# Nanobody side chains against a Polynucleobacter cytoskeletal protein

The site on this polymer-forming cytoskeletal protein from Polynucleobacter posed a mixed chemical problem. Its strands carried aliphatic side chains alongside charges of both signs, while its loops offered aromatic rings, polar groups and exposed backbone. A binder had to cover nonpolar surface without stranding the polar groups beside it.

Target sequence: MFEFSKKGPMADTQLTYQTTVGTGSSVTGNFTHRGNMLLSGHLVGDIHQDDAAPDAANGFTAVIGKTGFLEGDIHSAHAIIIGRINGSVLAKGRVEVYPGAVVCGDITYTQINVHPDAKVNGNLKCLLPDTLNIAATTTEVDDLASNVVLMTKAEGA

Starting nanobody (VHH): QVQLVESGGGLVQTGDSLRLSCAASGRTSSIYAMGWFRQAPGKERELVAAINWSSGSTYYADFAKGRFTISRDNAKNMLYLRMSSLKPEDTAVYYCAANTPYSGYIIEEIFFYWGQGTQVTVSS

This is the structural model for those sequences.
């Protein structure tokens, strides 16, 4: 029928970091991380995860810590924003934005949690499964209107 | 708004046991997880143990496994840490902490509510 193995701890609720940029440190340039990353300093450039890493099946998380400031975009699978970002979050997975956080840019996600005291100035763009993009497949009915922009929204949100 | 007050710290000898308590008040219905952290002089603060408030699922740091037990009493809004077989290396300020926004994570960076800490000193 069904069987549960009680594994005990909240394993999916704890992150370990392979990369940490500490408070007061400053980095310029794009950064590619394996494993999870904590930014508590200032980074000018984009964050990318290493998609080829053997342990990347569930994706990696970029964490912008309370004292962290990113000027650039996040291309990691998951993002946790506690500090500040001037740029966009281009996640394929989960994005969390905590109290006191400031995001000036767009957030792409499949799951999102934005705390009421967080500040987000930009668009929230949910990635939809292909089965929910029906509007894109129905535009062929109106071939003359191929020149007519049908305002049927096919994108998430 | 969650307020946390620790108690039960003190001076003990190697091999002794000690129970720390933490009383939570305020908007306690929104607590997702609670935990104990400690900070020894000159060291970074570290997680000791954590508990998911509703499910009771627990996590322990490696140094705590087998010696420390985290527990909670939801009806009384109390968190406990029973420490046994104490060693001088366990000397630290112990902090109670709570995470109230739902996140599914147990990392220090998202524990926004903290007690004042209680000193535990283990003499040889």
């Amino acid at each position: 029928m069904f069987e549960f193995s009680k594994k005990g701890p909240m394993a999916d609720t704890q992150l370990t970091y392979q990369t940490t940029v500490g408070t007061g440190s400053s980095v310029t340039g794009n950064f590619t991380h394996r494993g999870n990353m904590l930014l508590s300093g200032h980074l000018v450039g984009d964050i990318h995860q290493d998609d080829a890493a053997p342990d990347a099946a569930n994706g990696f998380t970029a964490v912008i810590g309370k004292t962290g400031f990113l000027e650039g975009d996040i291309h990691s699978a998951h993002a946790i924003i506690i500090g500040r970002i001037n740029g966009s979050v281009l996640a394929k997975g989960r994005v969390e934005v905590y109290p006191g956080a400031v995001v000036c840019g767009d957030i792409t996600y499949t799951q999102i949690n934005v705390h009421p005291d967080a500040k987000v100035n930009g668009n929230l763009k949910c990635l939809l499964p292909d089965t929910l993009n029906i509007a894109a497949t129905t535009t062929e009915v109106d071939d003359l209107a191929s020149n007519v922009v049908l305002m049927t929204k096919a994108e998430g949100a | 708004q969650v307020q946390l007050v620790e108690s039960g710290g003190g001076l003990v000898q190697t091999g002794d046991s000690l129970r720390l308590s933490c009383a939570a008040s305020g908007r306690t219905s929104s607590i997702y997880a609670m935990g104990w952290f400690r900070q020894a002089p000159g060291k970074e603060r570290e997680l000791v143990a954590a508990i998911n408030w509703s499910s009771g699922s627990t996590y322990y740091a490696d140094f705590a496994k087998g010696r420390f037990t985290i527990s909670r009493d939801n009806a009384k809004n109390m968190l406990y840490l029973r420490m046994s077989s104490l060693k001088p290396e366990d000397t630290a300020v112990y902090y109670c902490a709570a995470n109230t926004p739902y996140s599914g994570y147990i990392i220090e960076e998202i524990f926004f509510y903290w007690g004042q800490g209680t000193q535990v000193t283990v003499s040889s």

Residues are numbered sequentially along each chain, not by an antibody scheme, and every swap was made in the nanobody. Nothing here was measured: both the structures and the effects on binding are computational predictions.

## 1. Ser103→Asn and Tyr105→His

This pair of CDR3 swaps, Ser103→Asn and Tyr105→His, scored below the starting design. Ser103 had hydrogen-bonded to the target's Tyr98, and Tyr105 had lain against target residues Thr13, Leu15, Ile80 and Glu96. The variant could not be placed reliably, so neither swap could be singled out. The starting design was retained.

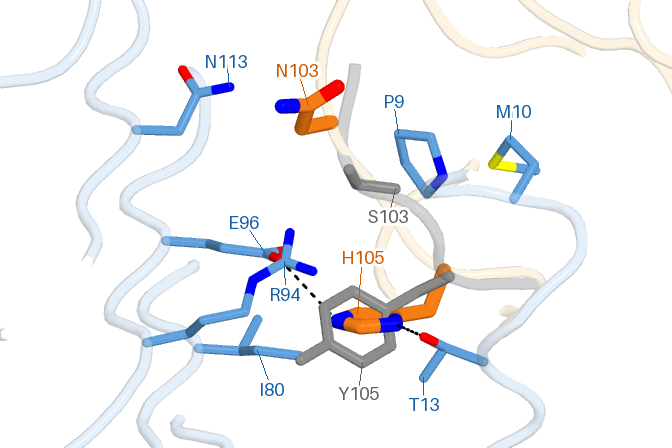
Ser103→Asn and Tyr105→His near target Thr13, Ile80 and Glu96, with old side chains gray, new ones orange and target residues blue. Here and below, any dashes link polar atoms that lie close in one sampled model; the text follows the consensus of the predictions, so the two can differ.

## 2. Gly104→Asp

With Gly104→Asp in CDR3, the nanobody was predicted to bind more tightly. Glycine had only grazed the target's Asp12 and Thr13. Aspartate formed a salt bridge with target Arg94, and the position gained a backbone hydrogen bond to Thr13. Giving that arginine an opposite charge probably explained the gain, and the swap was kept.

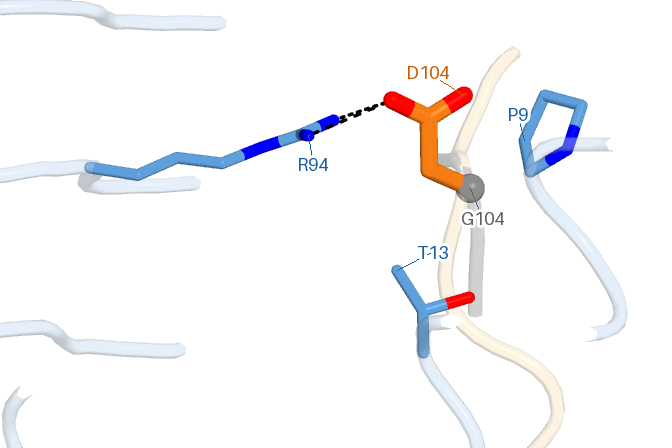
Gly104→Asp with target Pro9, Thr13 and Arg94.

## 3. Pro101→Arg

Pro101→Arg, also in CDR3, made a far poorer predicted binder than the best design so far. Proline had nestled against the target's Tyr98, Pro99 and His115, whereas arginine left the complex without a dependable model. A long, charged chain may have been a bad match for this cluster of rings. Proline stayed.

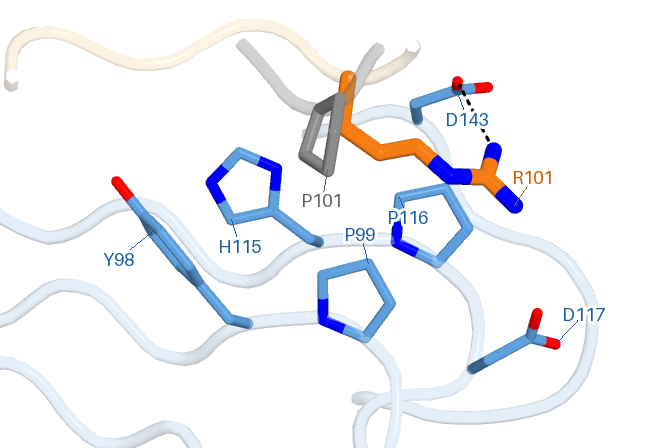
Pro101→Arg with target Tyr98, Pro99 and His115.

## 4. Ile106→Leu

The modelled interaction got stronger with Ile106→Leu in CDR3. Isoleucine had touched the target's Met10. With leucine the nanobody settled differently, pairing its backbone at this position with that of target Thr13, while its Ser103 lost a hydrogen bond to target Glu96. Moving the side-chain branch away from the backbone may have eased that pairing, although the starting design had managed it with isoleucine. Leucine was carried forward.

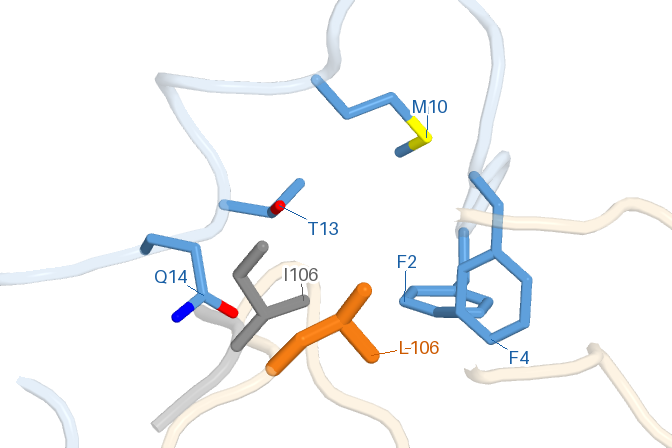
Ile106→Leu with target Phe4, Met10, Thr13 and Gln14.

## 5. Ile107→Val

Ile107→Val, at the next CDR3 position, scored far below the best design so far. Isoleucine had rested on the target's Gln14 and Leu15, and with valine no trustworthy placement emerged. The two differ by a single methylene group, which suggested that this spot needed a close nonpolar fit. The swap was dropped.

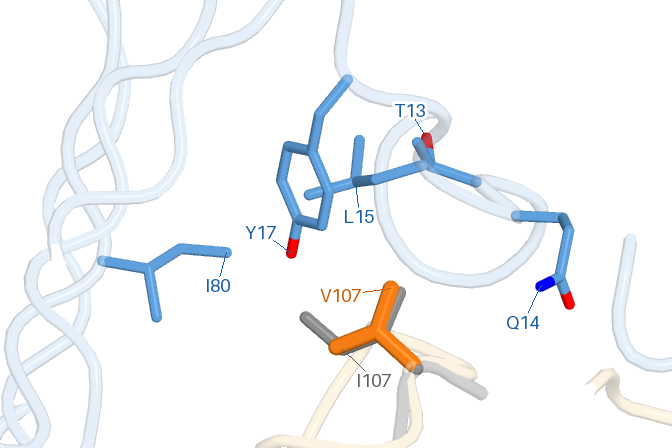
Ile107→Val with target Gln14, Leu15 and Ile80.

## 6. Ser57→Tyr and Ile107→Asp

Combining Ser57→Tyr in CDR2 with Ile107→Asp in CDR3 was computed to be strongly unfavorable. Ser57 had made no consistent contact, and the variant's binding geometry was unresolved. A carboxylate in place of the isoleucine beside the target's Leu15 was a likely liability, though the tyrosine's share was unknown. Neither was kept.

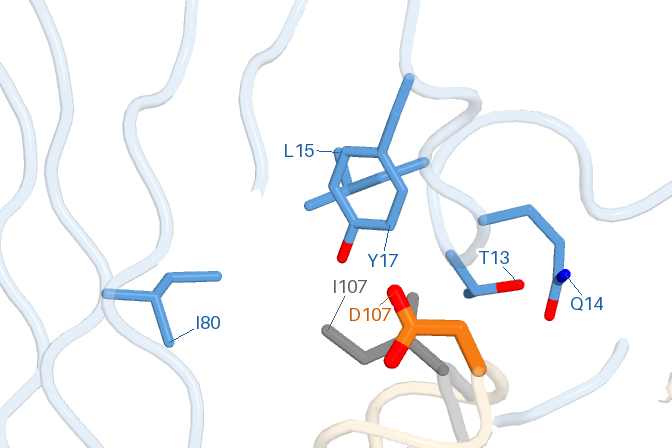
Ile107→Asp, overlaid on the earlier design's pose, with target Gln14, Leu15 and Ile80.

## 7. Glu109→Met

After Glu109→Met in CDR3, the nanobody was predicted to bind much more weakly. Glutamate had hydrogen-bonded to the target's Tyr17 while lying against that ring and Leu38. The methionine variant had no convincing docked arrangement. Methionine has similar reach but accepts hydrogen bonds poorly, so the polar tip probably mattered. Glutamate remained.

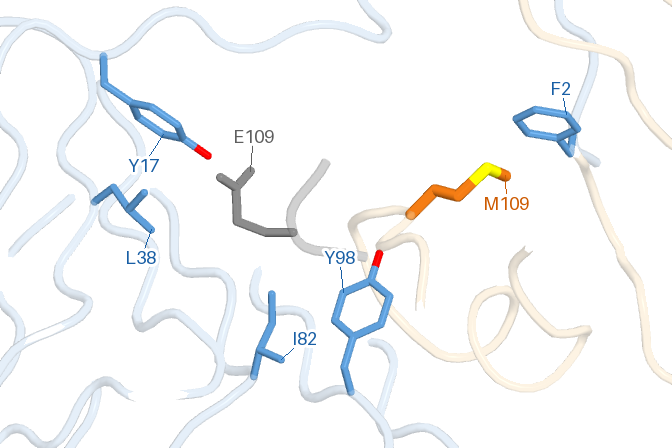
Glu109→Met, overlaid on the earlier design's pose, with target Tyr17 and Leu38.

## 8. Ala33→Thr, Pro101→Tyr and Tyr105→Arg

Ala33→Thr in CDR1, together with Pro101→Tyr and Tyr105→Arg in CDR3, gave a better predicted binder. Thr33 reached the target's Phe4, where alanine had made no lasting contact. Tyr101 covered the same target rings as proline: Tyr98, Pro99 and His115.

Arg105 gave up tyrosine's contacts with target Thr13 and Leu15 but still lay along Ile80. It added a salt bridge with target Glu96 and a hydrogen bond to the backbone of Asp12, despite coming close to the like charge of Arg94. Arginine's aliphatic stem and charged tip plausibly suited this mixed surface, but no swap was tested alone. All three were adopted.

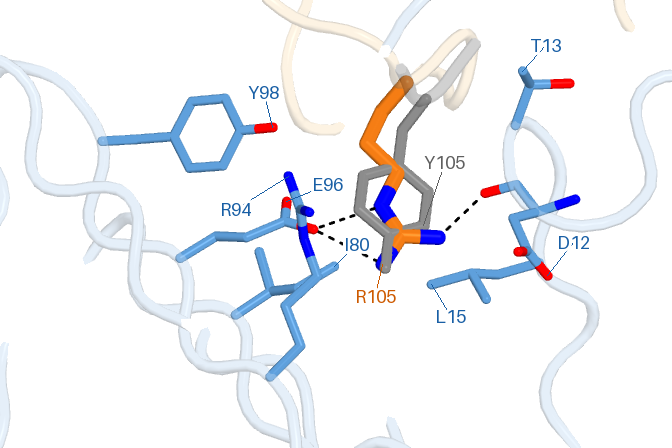
Tyr105→Arg with target Asp12, Ile80, Arg94 and Glu96.

## 9. Asp104→Gly and Leu106→Ile

The modelled interaction got weaker when Asp104→Gly and Leu106→Ile restored two original CDR3 residues. Glycine lost aspartate's salt bridge with target Arg94 and its contact with Phe2, though it also removed a negative charge near Glu96. Ile106 preserved the backbone hydrogen bonds to target Thr13 and Gln14, but both it and the nanobody's Asn52 lost touch with target Phe4. The result agreed with variants 2 and 4, and Asp104 and Leu106 stayed.

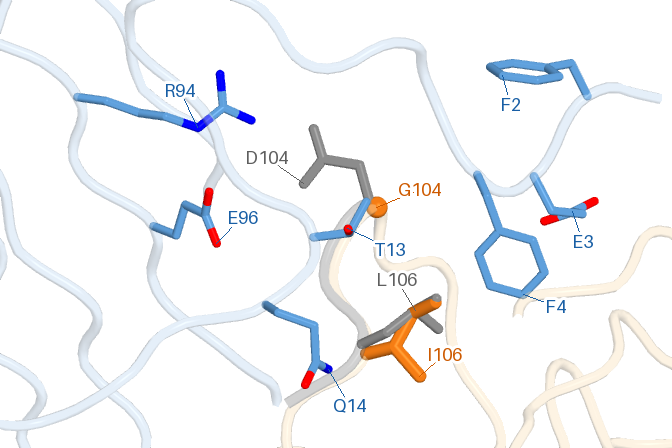
Asp104→Gly and Leu106→Ile with target Phe2, Phe4, Thr13 and Arg94.

## 10. Ile107→Gly

Ile107→Gly produced a much poorer predicted binder, and no reliable complex was found. Glycine removed the side chain that had met the target's Gln14 and Leu15, and it may also have loosened CDR3. As with valine, lost nonpolar bulk was a plausible cause. Isoleucine was retained.

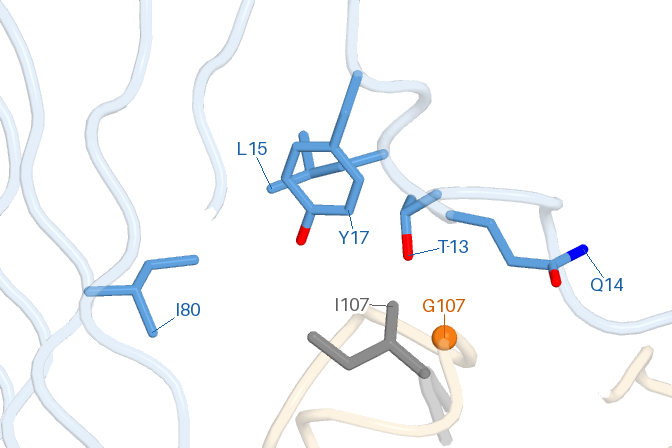
Ile107→Gly with target Gln14, Leu15 and Ile80.

## 11. Ile110→Leu

Ile110→Leu in CDR3 scored about level with the best design so far. Leucine kept isoleucine's contact with the target's Tyr98 and added Ile82, while the nanobody's Thr33 parted from target Phe4. This nonpolar patch apparently accepted either isomer. The swap was not taken up here.

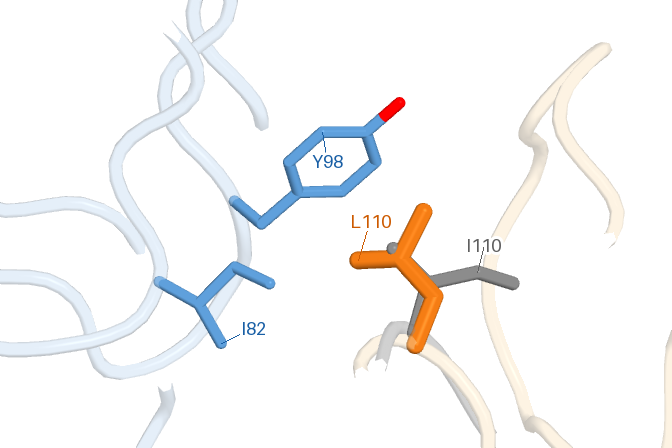
Ile110→Leu with target Ile82 and Tyr98.

## 12. Ser57→Asp, Leu106→Ile and Ile107→Phe

Ser57→Asp in CDR2, with Leu106→Ile and Ile107→Phe in CDR3, was computed to be highly unfavorable. The nanobody moved on the target. Phe107 left target Gln14 and lay against Leu15, Ile80 and Ile82, while position 106 traded its backbone hydrogen bonds for contact with Met10. Target Phe4 lost its nanobody partners at positions 33, 52, 57, 59 and 106, and Asp57 merely brushed target Lys6 and Met10. The ring's new contacts apparently could not offset those losses, and all three swaps were discarded.

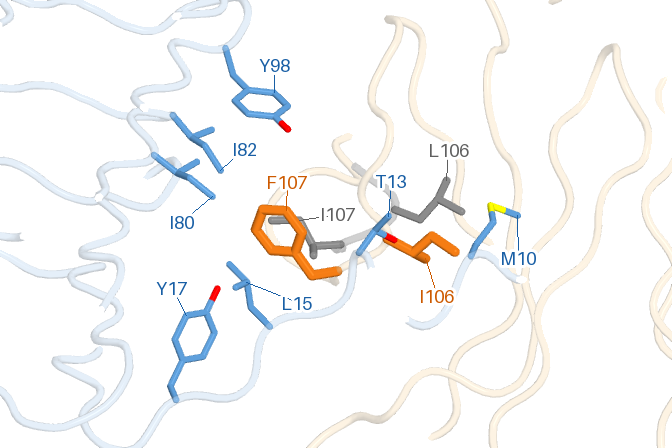
Leu106→Ile and Ile107→Phe with target Met10, Leu15, Ile80 and Ile82.

## 13. Tyr101→Ser and Glu109→Leu

A variant carrying Tyr101→Ser and Glu109→Leu in CDR3 was predicted to bind far more weakly, and its position on the target was uncertain. Serine offered little surface to the target's Tyr98, Pro99 and His115. Leucine, like methionine earlier, could not replace glutamate's hydrogen bond to target Tyr17. Either loss could have been responsible, and neither swap was kept.

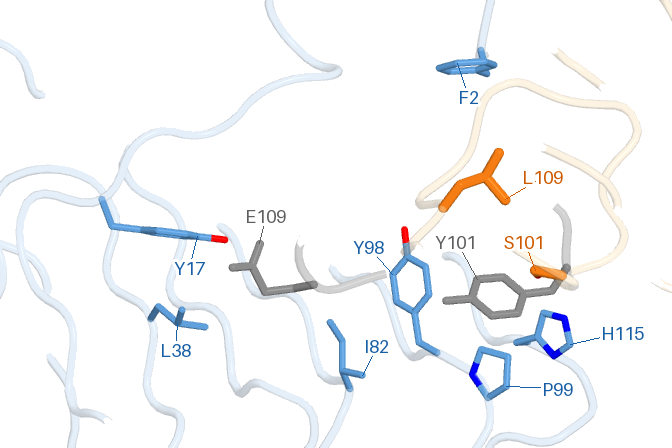
Tyr101→Ser and Glu109→Leu, overlaid on the earlier design's pose, with target Tyr17, Tyr98, Pro99 and His115.

## 14. Asn99→Arg and Ile110→Leu

Together, the CDR3 swaps Asn99→Arg and Ile110→Leu scored above the best design so far. Leu110 again met the target's Ile82 and Tyr98, and the nanobody's Thr33 again left target Phe4. Its Asp104 was also no longer close to the like charge of target Glu96. Since leucine alone had been neutral, the gain pointed to Arg99, at least in this pairing. Neither asparagine nor arginine consistently touched the target, so direct contacts did not explain it. Both swaps were carried forward.

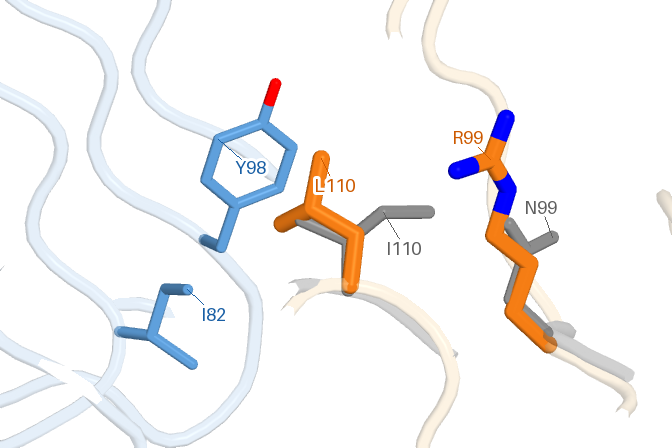
Asn99→Arg and Ile110→Leu with target Ile82 and Tyr98.

## 15. Leu106→Ala and Ile107→Lys

Leu106→Ala with Ile107→Lys in CDR3 made the modelled interaction much weaker. Leu106 had lain against the target's Met10 and Thr13, and Ile107 against Gln14 and Leu15. The variant gave no credible bound structure. Shrinking one nonpolar side chain and charging its neighbor probably undermined this stretch of the loop, so both were rejected.

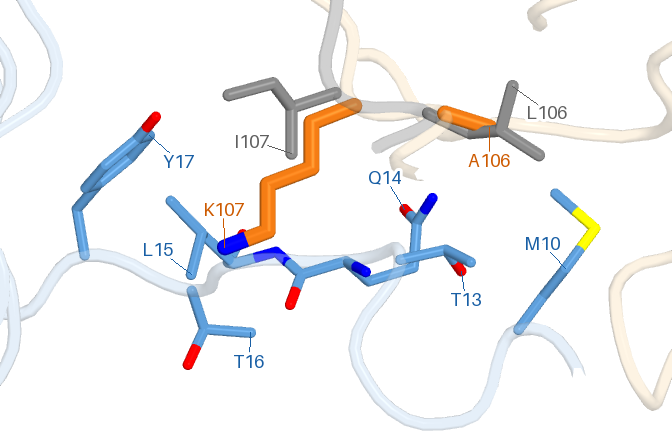
Leu106→Ala and Ile107→Lys, overlaid on the earlier design's pose, with target Met10, Thr13, Gln14 and Leu15.

## 16. Tyr59→Asp, Tyr102→Asn and Ile107→Phe

Tyr59→Asp in CDR2, plus Tyr102→Asn and Ile107→Phe in CDR3, gave a far poorer predicted binder. Position 59 lost its contact with the target's Met10, while position 102 only skimmed target His115 before and after. Phe107 kept target Gln14 and Leu15, paired its backbone with Thr13 and reached Ile80, which the nanobody's Arg105 no longer touched. The ring may have crowded out the arginine, but phenylalanine was never tested alone. None of the swaps was retained.

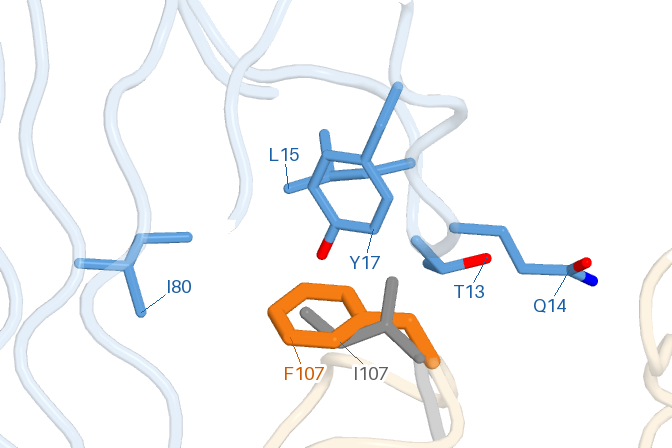
Ile107→Phe with target Thr13, Gln14, Leu15 and Ile80.

## 17. Glu108→Pro and Phe112→Asp

The CDR3 pair Glu108→Pro and Phe112→Asp was computed to be favorable. Phenylalanine had leaned on the target's Lys66 and Ile82, whereas aspartate formed a salt bridge with Lys66. Position 108 had no regular target contact with either residue, though proline may have stiffened the loop. The nanobody's Tyr59 also gained contact with target Thr13. The charge pair was a plausible source of the gain, but the swaps were not separated. Both were kept.

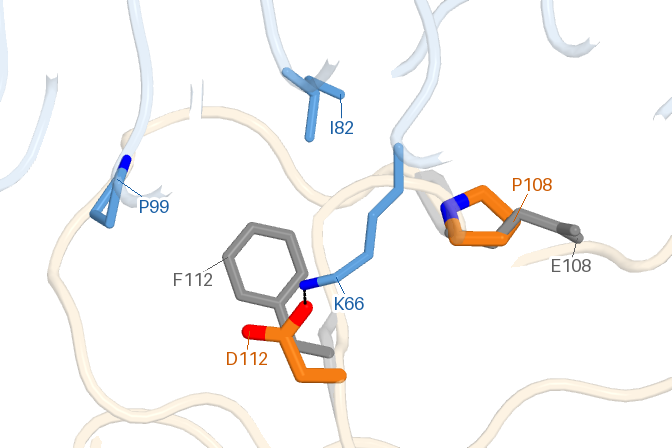
Glu108→Pro and Phe112→Asp with target Lys66, Ile82 and Pro99.

## 18. Tyr101→Glu and Leu106→Tyr

With Tyr101→Glu and Leu106→Tyr in CDR3, the variant scored far below the best design so far. The nanobody was repositioned, and Glu101 held on to the target's Pro99 but lost Tyr98. Tyr106 kept the backbone pairing with target Thr13 but lost leucine's packing against Phe4 and Thr13. A new hydrogen bond from the nanobody's Tyr59 to target Thr13 apparently did not compensate. Both swaps were dropped.

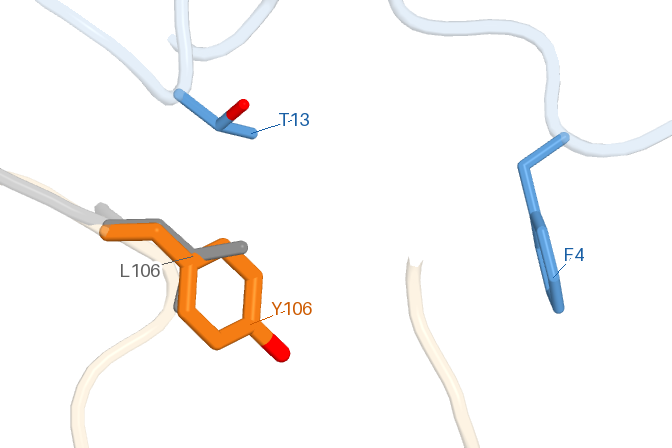
Leu106→Tyr with target Phe4 and Thr13.

## The best design

Variant 17 was the best overall, with a confidently modelled interface, and was predicted to bind far more tightly than the starting nanobody. It carried Ala33→Thr, Asn99→Arg, Pro101→Tyr, Gly104→Asp, Tyr105→Arg, Ile106→Leu, Glu108→Pro, Ile110→Leu and Phe112→Asp.

Final sequence: QVQLVESGGGLVQTGDSLRLSCAASGRTSSIYTMGWFRQAPGKERELVAAINWSSGSTYYADFAKGRFTISRDNAKNMLYLRMSSLKPEDTAVYYCAARTYYSDRLIPELFDYWGQGTQVTVSS

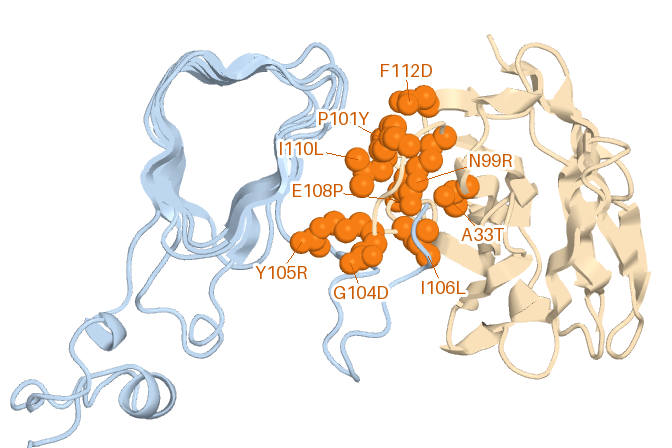
The final complex, with the target pale blue, the nanobody pale orange and side chains that differ from the start shown as orange spheres.

## What the target wants from a binder

The predictions favored an interface carried by CDR3, with a closely fitted nonpolar core. That meant Ile107 against the target's Gln14 and Leu15, and Leu106 against Phe4, its backbone paired with Thr13. Position 110 took leucine or isoleucine beside target Tyr98. Position 101 accommodated a ring, proline or tyrosine, against target Tyr98 and Pro99.

Around that core, the models favored matched polar partners: Glu109 for target Tyr17, Arg105 for Glu96 and Asp112 for Lys66, the latter two supported only by combined swaps. Ser103 supplied a hydrogen bond to target Tyr98. Asp104 was favorable, although in the final model it touched target Ser5 and no longer bridged to Arg94. Arg99 appeared to help without a direct contact.

The predictions argued most strongly against replacing Ile107, since every variant that did so scored far lower. Nonpolar residues at 109 and charged or small polar residues at 101 were also best avoided, as were alanine and tyrosine at 106, though several of these were tried only alongside other swaps.